The target is a bacterial HTH IS408-type domain-containing protein.

Target sequence: MAKKKKRTAMRKIREILRLHFDSKSSNRQIADALQMSKTNVYNSLSRFKESELTWPIPEDMPDTELQEGI

Starting antibody Fv, numbered sequentially along each chain: VH: QVQLVQSGAEVKKPGASVKVSCKASGYTFTDYVISWVRQAPGQGLEWMGWINPLYGTTSYNQKLQGRVTMTTDTSTSTAYMELRSLRSDDTAVYYCARTHGASPFDLGYWGQGTLVTVSS VL: DIVMTQSPDSLAVSLGERATINCKSSQSLVRSSNGINGLTWYQQKPGQPPKLLIYWASRRASGVPDRFSGSGSGTDFTLTISSLQAEDVAVYYCQSYRNFQATFGQGTKLEIK

Predicted complex (target, then binder):
Amino acid sequence: MAKKKKRTAMRKIREILRLHFDSKSSNRQIADALQMSKTNVYNSLSRFKESELTWPIPEDMPDTELQEGI
Amino acid sequence: QVQLVQSGAEVKKPGASVKVSCKASGYTFTDYVISWVRQAPGQGLEWMGWINPLYGTTSYNQKLQGRVTMTTDTSTSTAYMELRSLRSDDTAVYYCARTHGASPFDLGYWGQGTLVTVSS
Amino acid sequence: DIVMTQSPDSLAVSLGERATINCKSSQSLVRSSNGINGLTWYQQKPGQPPKLLIYWASRRASGVPDRFSGSGSGTDFTLTISSLQAEDVAVYYCQSYRNFQATFGQGTKLEIK
Repeated sequence: MAKKKKRTAMRKIREILRLHFDSKSSNRQIADALQMSKTNVYNSLSRFKESELTWPIPEDMPDTELQEGI
Repeated sequence: QVQLVQSGAEVKKPGASVKVSCKASGYTFTDYVISWVRQAPGQGLEWMGWINPLYGTTSYNQKLQGRVTMTTDTSTSTAYMELRSLRSDDTAVYYCARTHGASPFDLGYWGQGTLVTVSS
Repeated sequence: DIVMTQSPDSLAVSLGERATINCKSSQSLVRSSNGINGLTWYQQKPGQPPKLLIYWASRRASGVPDRFSGSGSGTDFTLTISSLQAEDVAVYYCQSYRNFQATFGQGTKLEIK
């Protein structure tokens, strides 16, 4: 449903996660900071939760692998 | 080059506790989860749990939940696994392992193993 | 609780021939959102710790020879060694994970015929 249509936010996924976990920012604050919709922020965090990956994401993990696993 | 070096073999009596150490090098210690896996002689692998060194959060195998504690010391890049109330069927080689990436279950780097023998 | 069952328990295969090891999960391991299966293969040689071979059912870990491949989805998975070499004598384990819990299969011993 909406999951397939929301892959465009994956380019910003590391920044979304950093603001969420490290800065403890709200979805609105993240959306404002990254100039994206609050819905896209929510959907990105939901995909991460479903991925069963853990934060932090290693800096040497390629973005392509991260995007595949989310 | 990622390295995990574990403490030496231990012999324990039933009812005692054991604490195995795992010193990590070659990477940023707080960036990766450390898992513990054990293997009884001649048997298969059993996952014991993992610890996230950045937050100190853990997930334990529910069969071990009341007897296992995992900790880290980030100043020495060392993980610890303590198993309490030892029984003879806790005799095993105990491994620490670091994840390959962000998944806590894809174990890409392994320590050499620590034999813990529990005998009455 | 997920039960992981490997078959066969042991097999003997001639050098240069194909070896096939199967792993079955009591529950589906596929994540419907992205198609990723939480299924990992390890190799363990005598007296050594396990070595990561395959993750996400089919992704080869760095440094693993391309004769090793993983396939399958859902509940049924296969590790294939396309041309067996002497150094491939080992016990092979599959491992599932779901809900931040992991379960190993019982292992499959691979020998040279």

All structures and binding effects here are model predictions, and experiments might show otherwise.

## Round 1

Do heavy-chain His100Ser and light-chain Phe100Tyr help a starting design whose pose is too uncertain to assign contacts? Predicted binding is reduced. The pose stays uncertain, offering no explanation.

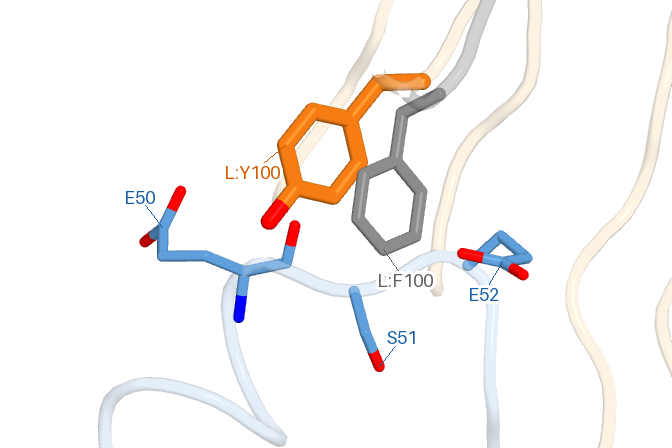
Light-chain Phe100Tyr near target Glu50, Ser51 and Glu52, with the old binder overlaid on the new pose (old side chain gray, new orange, target blue). Throughout, dashed lines are the polar contacts of just the one model drawn; the description keeps to bonds found in a majority of the models.

## Round 2

What about light-chain Asn34Asp and Ile36Phe, at CDR-L1 positions with no known contacts? The pair is inferior by the score, again without a reliable pose to interpret.

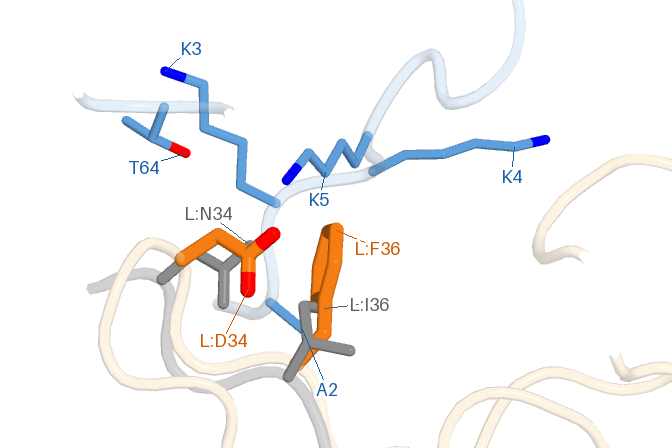
Light-chain Asn34Asp and Ile36Phe near target Lys3, Lys4 and Lys5, with the old binder overlaid on the new pose.

## Round 3

How do heavy-chain Asp31Ser and His100Arg fare with light-chain Val30Leu and Ser33Arg, all at sites still lacking defined partners? They are predicted to boost binding and become the baseline.

A credible pose appears. Heavy-chain Arg100 in CDR-H3 forms a salt bridge with target Glu65, while Ser31 grazes target Pro56 and Pro58. Light-chain Arg33 pairs with target Glu50 and rests against target Arg47 despite their like charges; light-chain Leu30 has no lasting contact. Added positive charge plausibly suits this acidic surface.

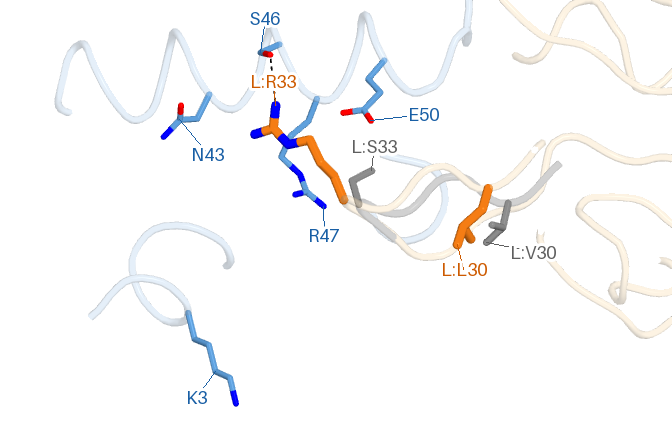
Light-chain Ser33Arg and Val30Leu near target Arg47 and Glu50.

## Round 4

What follows from heavy-chain Trp50Thr, Tyr55Ser and Pro104His with light-chain Trp56Arg? Heavy-chain Trp50 and Pro104 touch target Thr54, and heavy-chain Tyr55 hydrogen-bonds to target Asp22 and Trp55. Light-chain Trp56 lies against target Glu65, Glu68 and Gly69.

The combination is predicted to be severely damaging. The pose becomes uncertain, perhaps because three aromatic surfaces and a rigid proline vanish together.

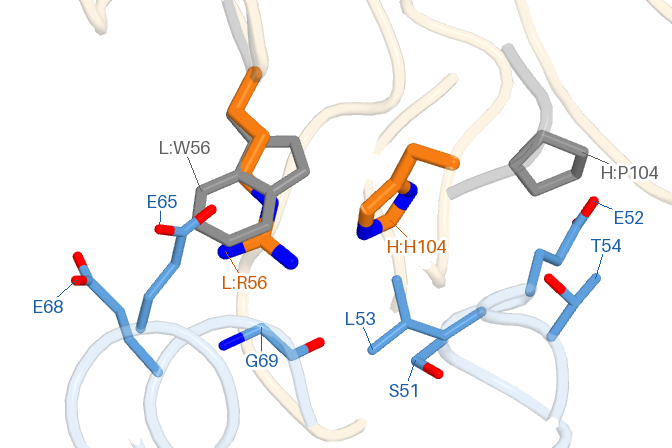
Light-chain Trp56Arg and heavy-chain Pro104His overlaid on the earlier pose, near target Thr54, Glu65 and Glu68.

## Round 5

What do heavy-chain Leu54Tyr and Tyr55Asn do alongside light-chain Phe100Leu? In CDR-H2, Leu54 contacts target Pro56 and Tyr55 holds target Asp22 and Trp55. Light-chain Phe100 meets target Glu52.

This variant is expected to be a stronger binder and is carried forward. Heavy-chain Tyr54 hydrogen-bonds to target Asp22 and covers target Trp55 and Pro56, apparently doing both old residues' work as its neighbor Asn55 recedes. Light-chain Leu100 keeps a backbone hydrogen bond to target Glu52, though light-chain Arg31 loses its salt bridge there.

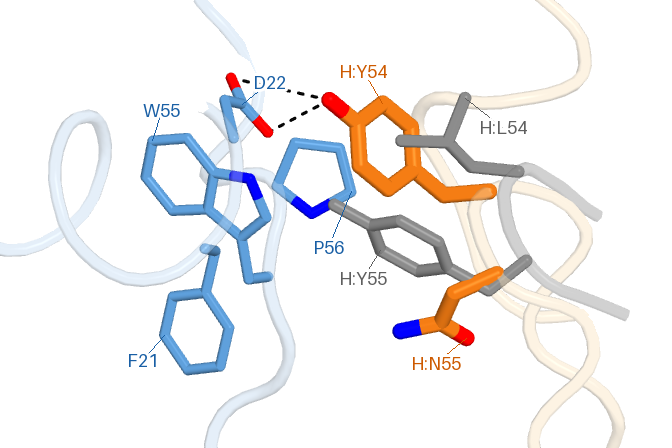
Heavy-chain Leu54Tyr and Tyr55Asn near target Asp22, Trp55 and Pro56.

## Round 6

How does heavy-chain Tyr54Lys combine with light-chain Arg31Leu, Arg33Ile and Gln101Arg? Besides that tyrosine's contacts, these involve light-chain Arg31 on target Ser51 and light-chain Arg33 on target Arg47 and Glu50; light-chain Gln101 has no steady partner.

Predicted binding is reduced. Heavy-chain Lys54 retains only target Pro56. Light-chain Leu31 and Ile33 pack around target Ser51, but this may not repay the lost aromatic contacts and Glu50 salt bridge.

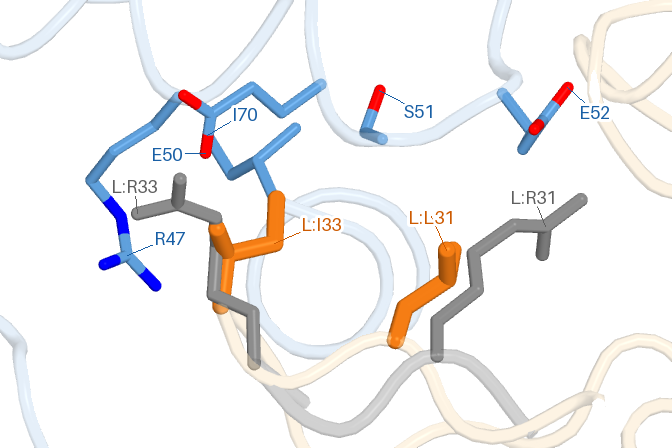
Light-chain Arg33Ile and Arg31Leu near target Arg47, Glu50, Ser51 and Glu52.

## Round 7

What is the effect of heavy-chain Tyr32Phe with light-chain Asn34Glu and Asn99Thr? Heavy-chain Tyr32 contacts target Pro58 and hydrogen-bonds to target Asp60. Light-chain Asn34 bonds to the target backbone at Glu68 and Gly69, and the light-chain Asn99 backbone to target Glu52.

The set is predicted to diminish binding. Light-chain Thr99 preserves its bond, but heavy-chain Phe32 lacks the hydroxyl for target Asp60. Light-chain Glu34 trades its hydrogen bonds for a salt bridge to target Lys6, seemingly too little compensation.

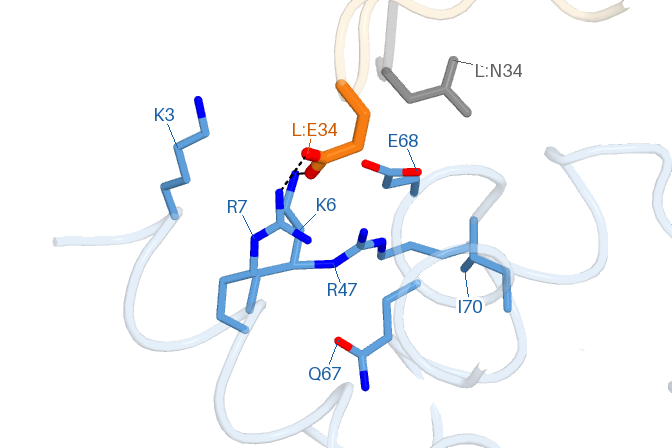
Light-chain Asn34Glu near target Lys6 and Glu68.

## Round 8

What happens with heavy-chain Thr99Val, Asp106Arg and Gly108Leu plus light-chain Arg31Leu? The three CDR-H3 residues have no steady target contacts, while light-chain Arg31 touches target Ser51.

The substitutions are predicted to be advantageous, giving a new baseline. Heavy-chain Arg106 adds a second salt bridge to target Glu65, making this charge reversal the likeliest contributor. Heavy-chain Val99 and Leu108 remain out of contact. Light-chain Leu31 brushes target Glu52, and light-chain Arg33 loses its bridge to target Glu50.

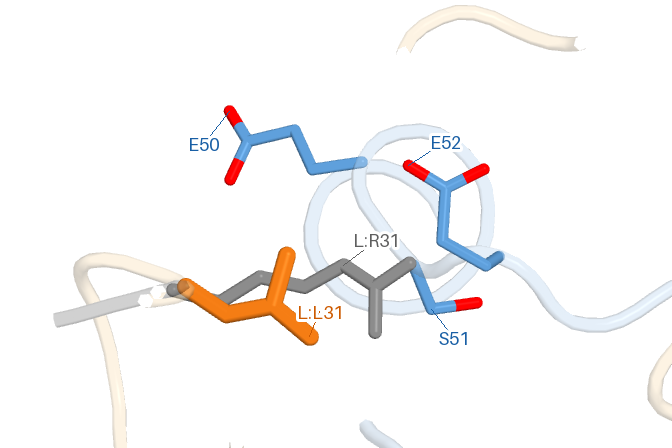
Light-chain Arg31Leu near target Glu50, Ser51 and Glu52.

## Round 9

How do heavy-chain Asn52Leu and Arg100Glu fare, given that Asn52 hydrogen-bonds to the target Trp55 backbone and Arg100 pairs with target Glu65? A weaker binder is expected. Heavy-chain Leu52 reaches target Pro56 but cannot replace the hydrogen bond, and heavy-chain Glu100 disengages, probably repelled by the acidic surface.

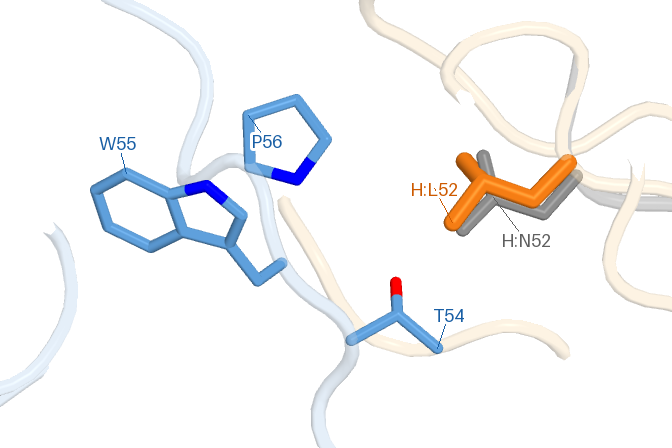
Heavy-chain Asn52Leu near target Thr54, Trp55 and Pro56.

## Round 10

What comes of heavy-chain Tyr32Phe, Arg100Phe and Pro104Phe with light-chain Tyr97Arg? The outgoing residues contact target Pro58 and Asp60, Glu65, Thr54, and Glu52, respectively.

The variant is far inferior by the score. The phenylalanines still pack against the target, and new bonds form around target Ser51, Glu52 and Thr54. However, the Asp60 hydrogen bond and one Glu65 salt bridge disappear, suggesting that packing cannot stand in for them.

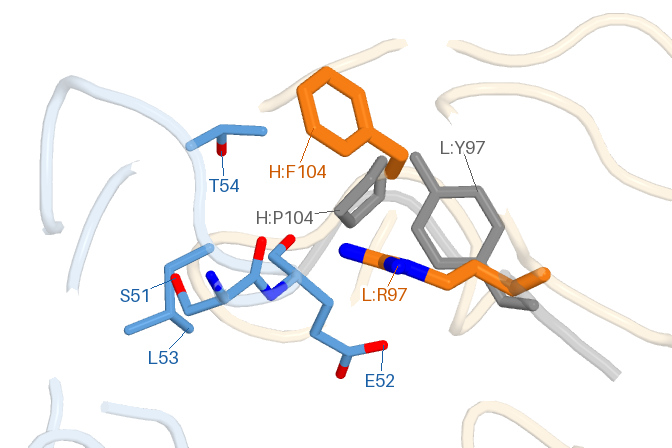
Heavy-chain Pro104Phe and light-chain Tyr97Arg near target Ser51, Glu52 and Thr54.

## Round 11

What about heavy-chain Tyr32Ile, Tyr54Arg and Arg100His with light-chain Ile36Tyr? The heavy-chain residues bond to target Asp60, Asp22 and Glu65, respectively, and light-chain Ile36 touches target Glu68. Predicted binding is sharply reduced. No dependable pose remains, possibly because three polar anchors change at once.

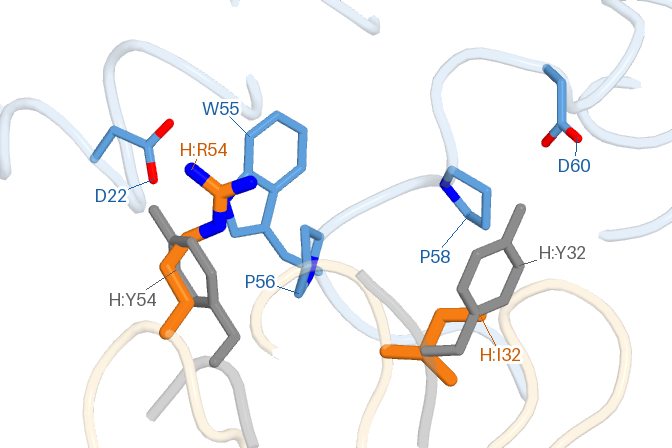
Heavy-chain Tyr54Arg and Tyr32Ile near target Asp22, Trp55, Pro58 and Asp60.

## Round 12

How does heavy-chain Tyr54Lys perform with light-chain Arg33Gly? The tyrosine spans target Asp22, Trp55 and Pro56, while the arginine leans on target Arg47.

The pair is expected to be a much weaker binder. Heavy-chain Lys54 forms a salt bridge to target Asp22 but leaves target Trp55, and light-chain Gly33 loses contact. Charge pairing may be a poor replacement for the ring, though either substitution could be responsible.

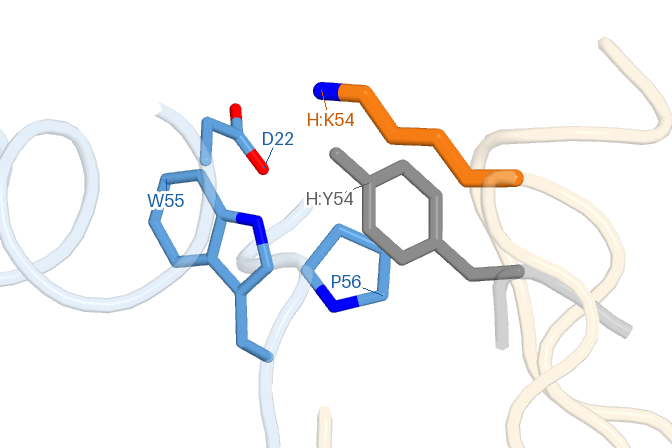
Heavy-chain Tyr54Lys near target Asp22, Trp55 and Pro56.

## Round 13

What results from heavy-chain Tyr32Phe, Arg100Leu and Ser103Arg with light-chain Asn99His? The first two positions bond to target Asp60 and Glu65; the others only skim target Glu52. The set is predicted to diminish binding greatly, and the pose is unresolved. Removing both bonds to acidic residues is a plausible cause.

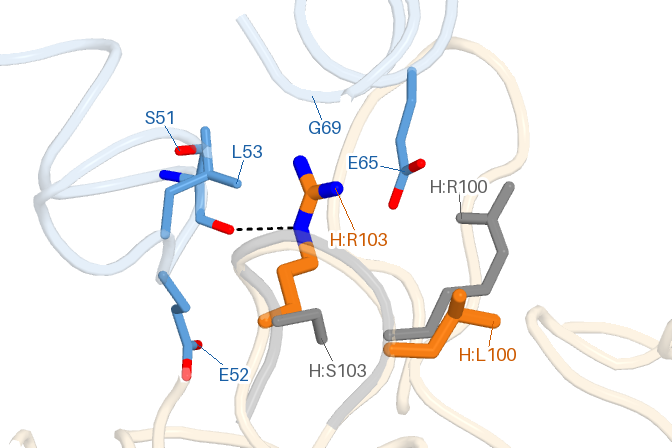
Heavy-chain Ser103Arg and Arg100Leu near target Glu52, Leu53 and Glu65.

## Round 14

How about heavy-chain Tyr54Arg and Ala102Ser with light-chain Ile36Asp and Arg59Met? Heavy-chain Tyr54 holds the target's Asp22 patch. Heavy-chain Ala102 nestles against target Leu53 and Ile57, its backbone bonding to target Thr54. Both light-chain residues contact target Glu68, Arg59 through a salt bridge.

This is predicted to be highly damaging, leaving no trustworthy pose. Adding an acid and removing a base beside target Glu68 probably contributes.

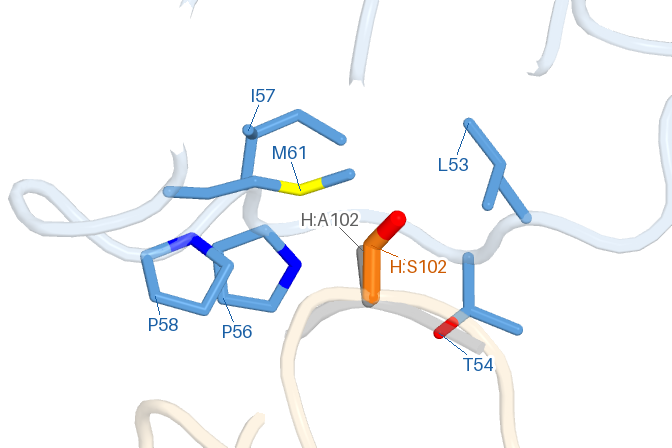
Heavy-chain Ala102Ser overlaid on the earlier pose, near target Leu53, Thr54 and Ile57.

## Round 15

What does heavy-chain Ala102Val do with light-chain Leu31Phe, Tyr97His and Arg98Gly? The alanine sits against the target's Thr54 loop, and the light-chain trio borders target Glu52. Predicted binding is greatly reduced, and the placement turns doubtful. Valine may crowd the loop, although the other substitutions obscure its role.

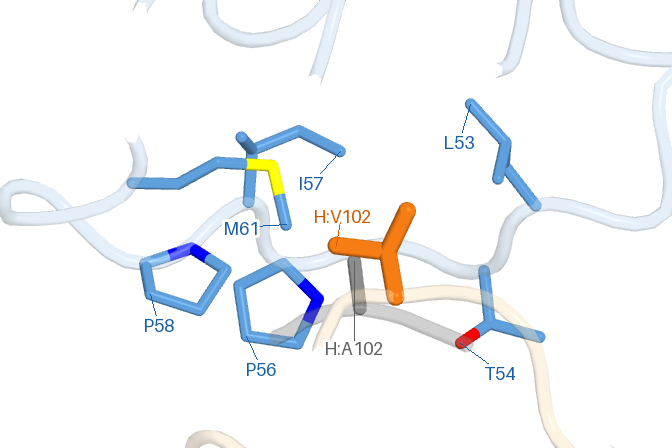
Heavy-chain Ala102Val near target Leu53, Thr54 and Ile57.

## Round 16

What about heavy-chain Ser103Asp and Phe105Asn, where both old residues graze target Glu52 and the serine also brushes target Leu53? The variant is superior by the score and becomes the baseline.

The new side chains contribute little direct contact. Elsewhere in the heavy chain, Arg98 gains a salt bridge to target Asp60, Arg100 bonds to that residue's backbone, and Val33 meets target Thr54. The benefit may come from CDR-H3 settling differently.

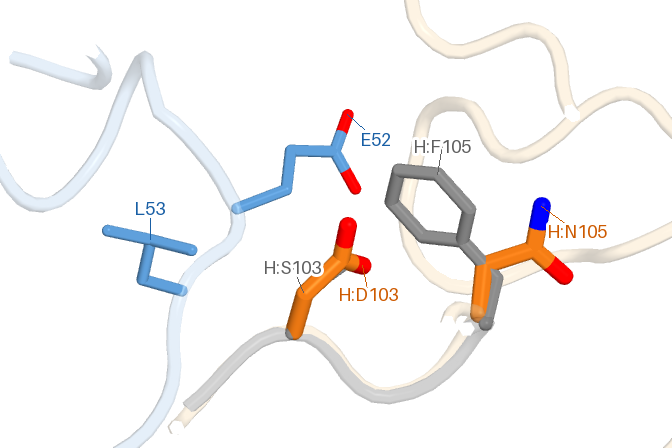
Heavy-chain Ser103Asp and Phe105Asn near target Glu52 and Leu53.

## Round 17

How does heavy-chain Arg100Glu fare with light-chain Ser32Asp and Arg98Gln? Heavy-chain Arg100 engages target Asp60 and Glu65, light-chain Arg98 pairs with target Glu52, and light-chain Ser32 has no steady partner. A far weaker binder is expected. The pose is no longer reliable, probably because every substitution makes the antibody more negative against an acidic site.

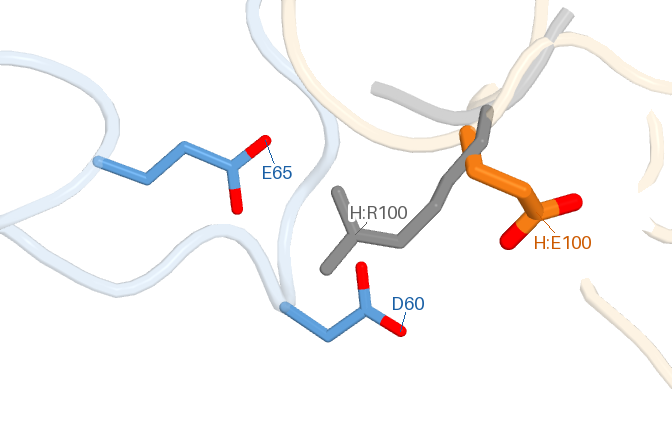
Heavy-chain Arg100Glu near target Asp60 and Glu65.

## What the target favors

The best design comes from round 16 and carries the substitutions of rounds 3, 5, 8 and 16. Its interface is confidently modelled, and predicted binding is greatly improved over the start.

Final sequence: VH: QVQLVQSGAEVKKPGASVKVSCKASGYTFTSYVISWVRQAPGQGLEWMGWINPYNGTTSYNQKLQGRVTMTTDTSTSTAYMELRSLRSDDTAVYYCARVRGADPNRLLYWGQGTLVTVSS VL: DIVMTQSPDSLAVSLGERATINCKSSQSLLLSRNGINGLTWYQQKPGQPPKLLIYWASRRASGVPDRFSGSGSGTDFTLTISSLQAEDVAVYYCQSYRNLQATFGQGTKLEIK

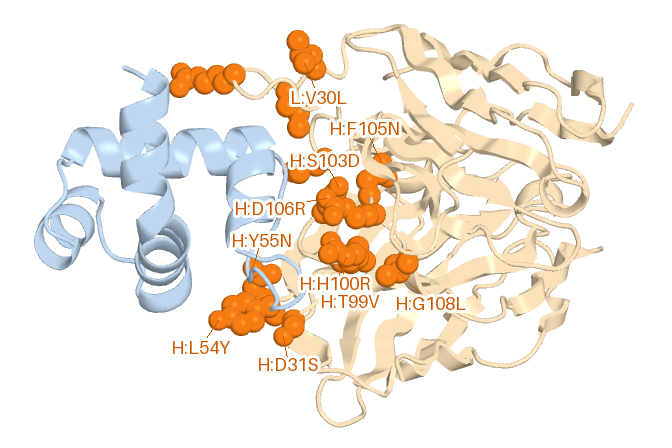
The final complex, with the target pale blue, the binder pale orange and side chains changed from the start as orange spheres.

The predictions favor arginines facing the target's acids: heavy-chain Arg100 and Arg106 at Glu65, heavy-chain Arg98 at Asp60, light-chain Arg59 at Glu68 and light-chain Arg98 at Glu52. They also favor heavy-chain Tyr32 and Tyr54, whose rings pack against target prolines while their hydroxyls reach target Asp60 and Asp22.

Along the target's Thr54–Trp55 loop, the modelled fit uses small heavy-chain Ala102, hydrogen-bonding Asn52, and packing from Trp50 and Pro104. Light-chain Trp56 and Asn34 supply an aromatic face and a hydrogen bond around target Gly69.

The predictions disfavor replacing either tyrosine, enlarging heavy-chain Ala102, or removing the positive charge at heavy-chain position 100. Acidic residues are not excluded everywhere, as heavy-chain Asp103 shows. Because every round combines substitutions, these individual preferences remain inferences.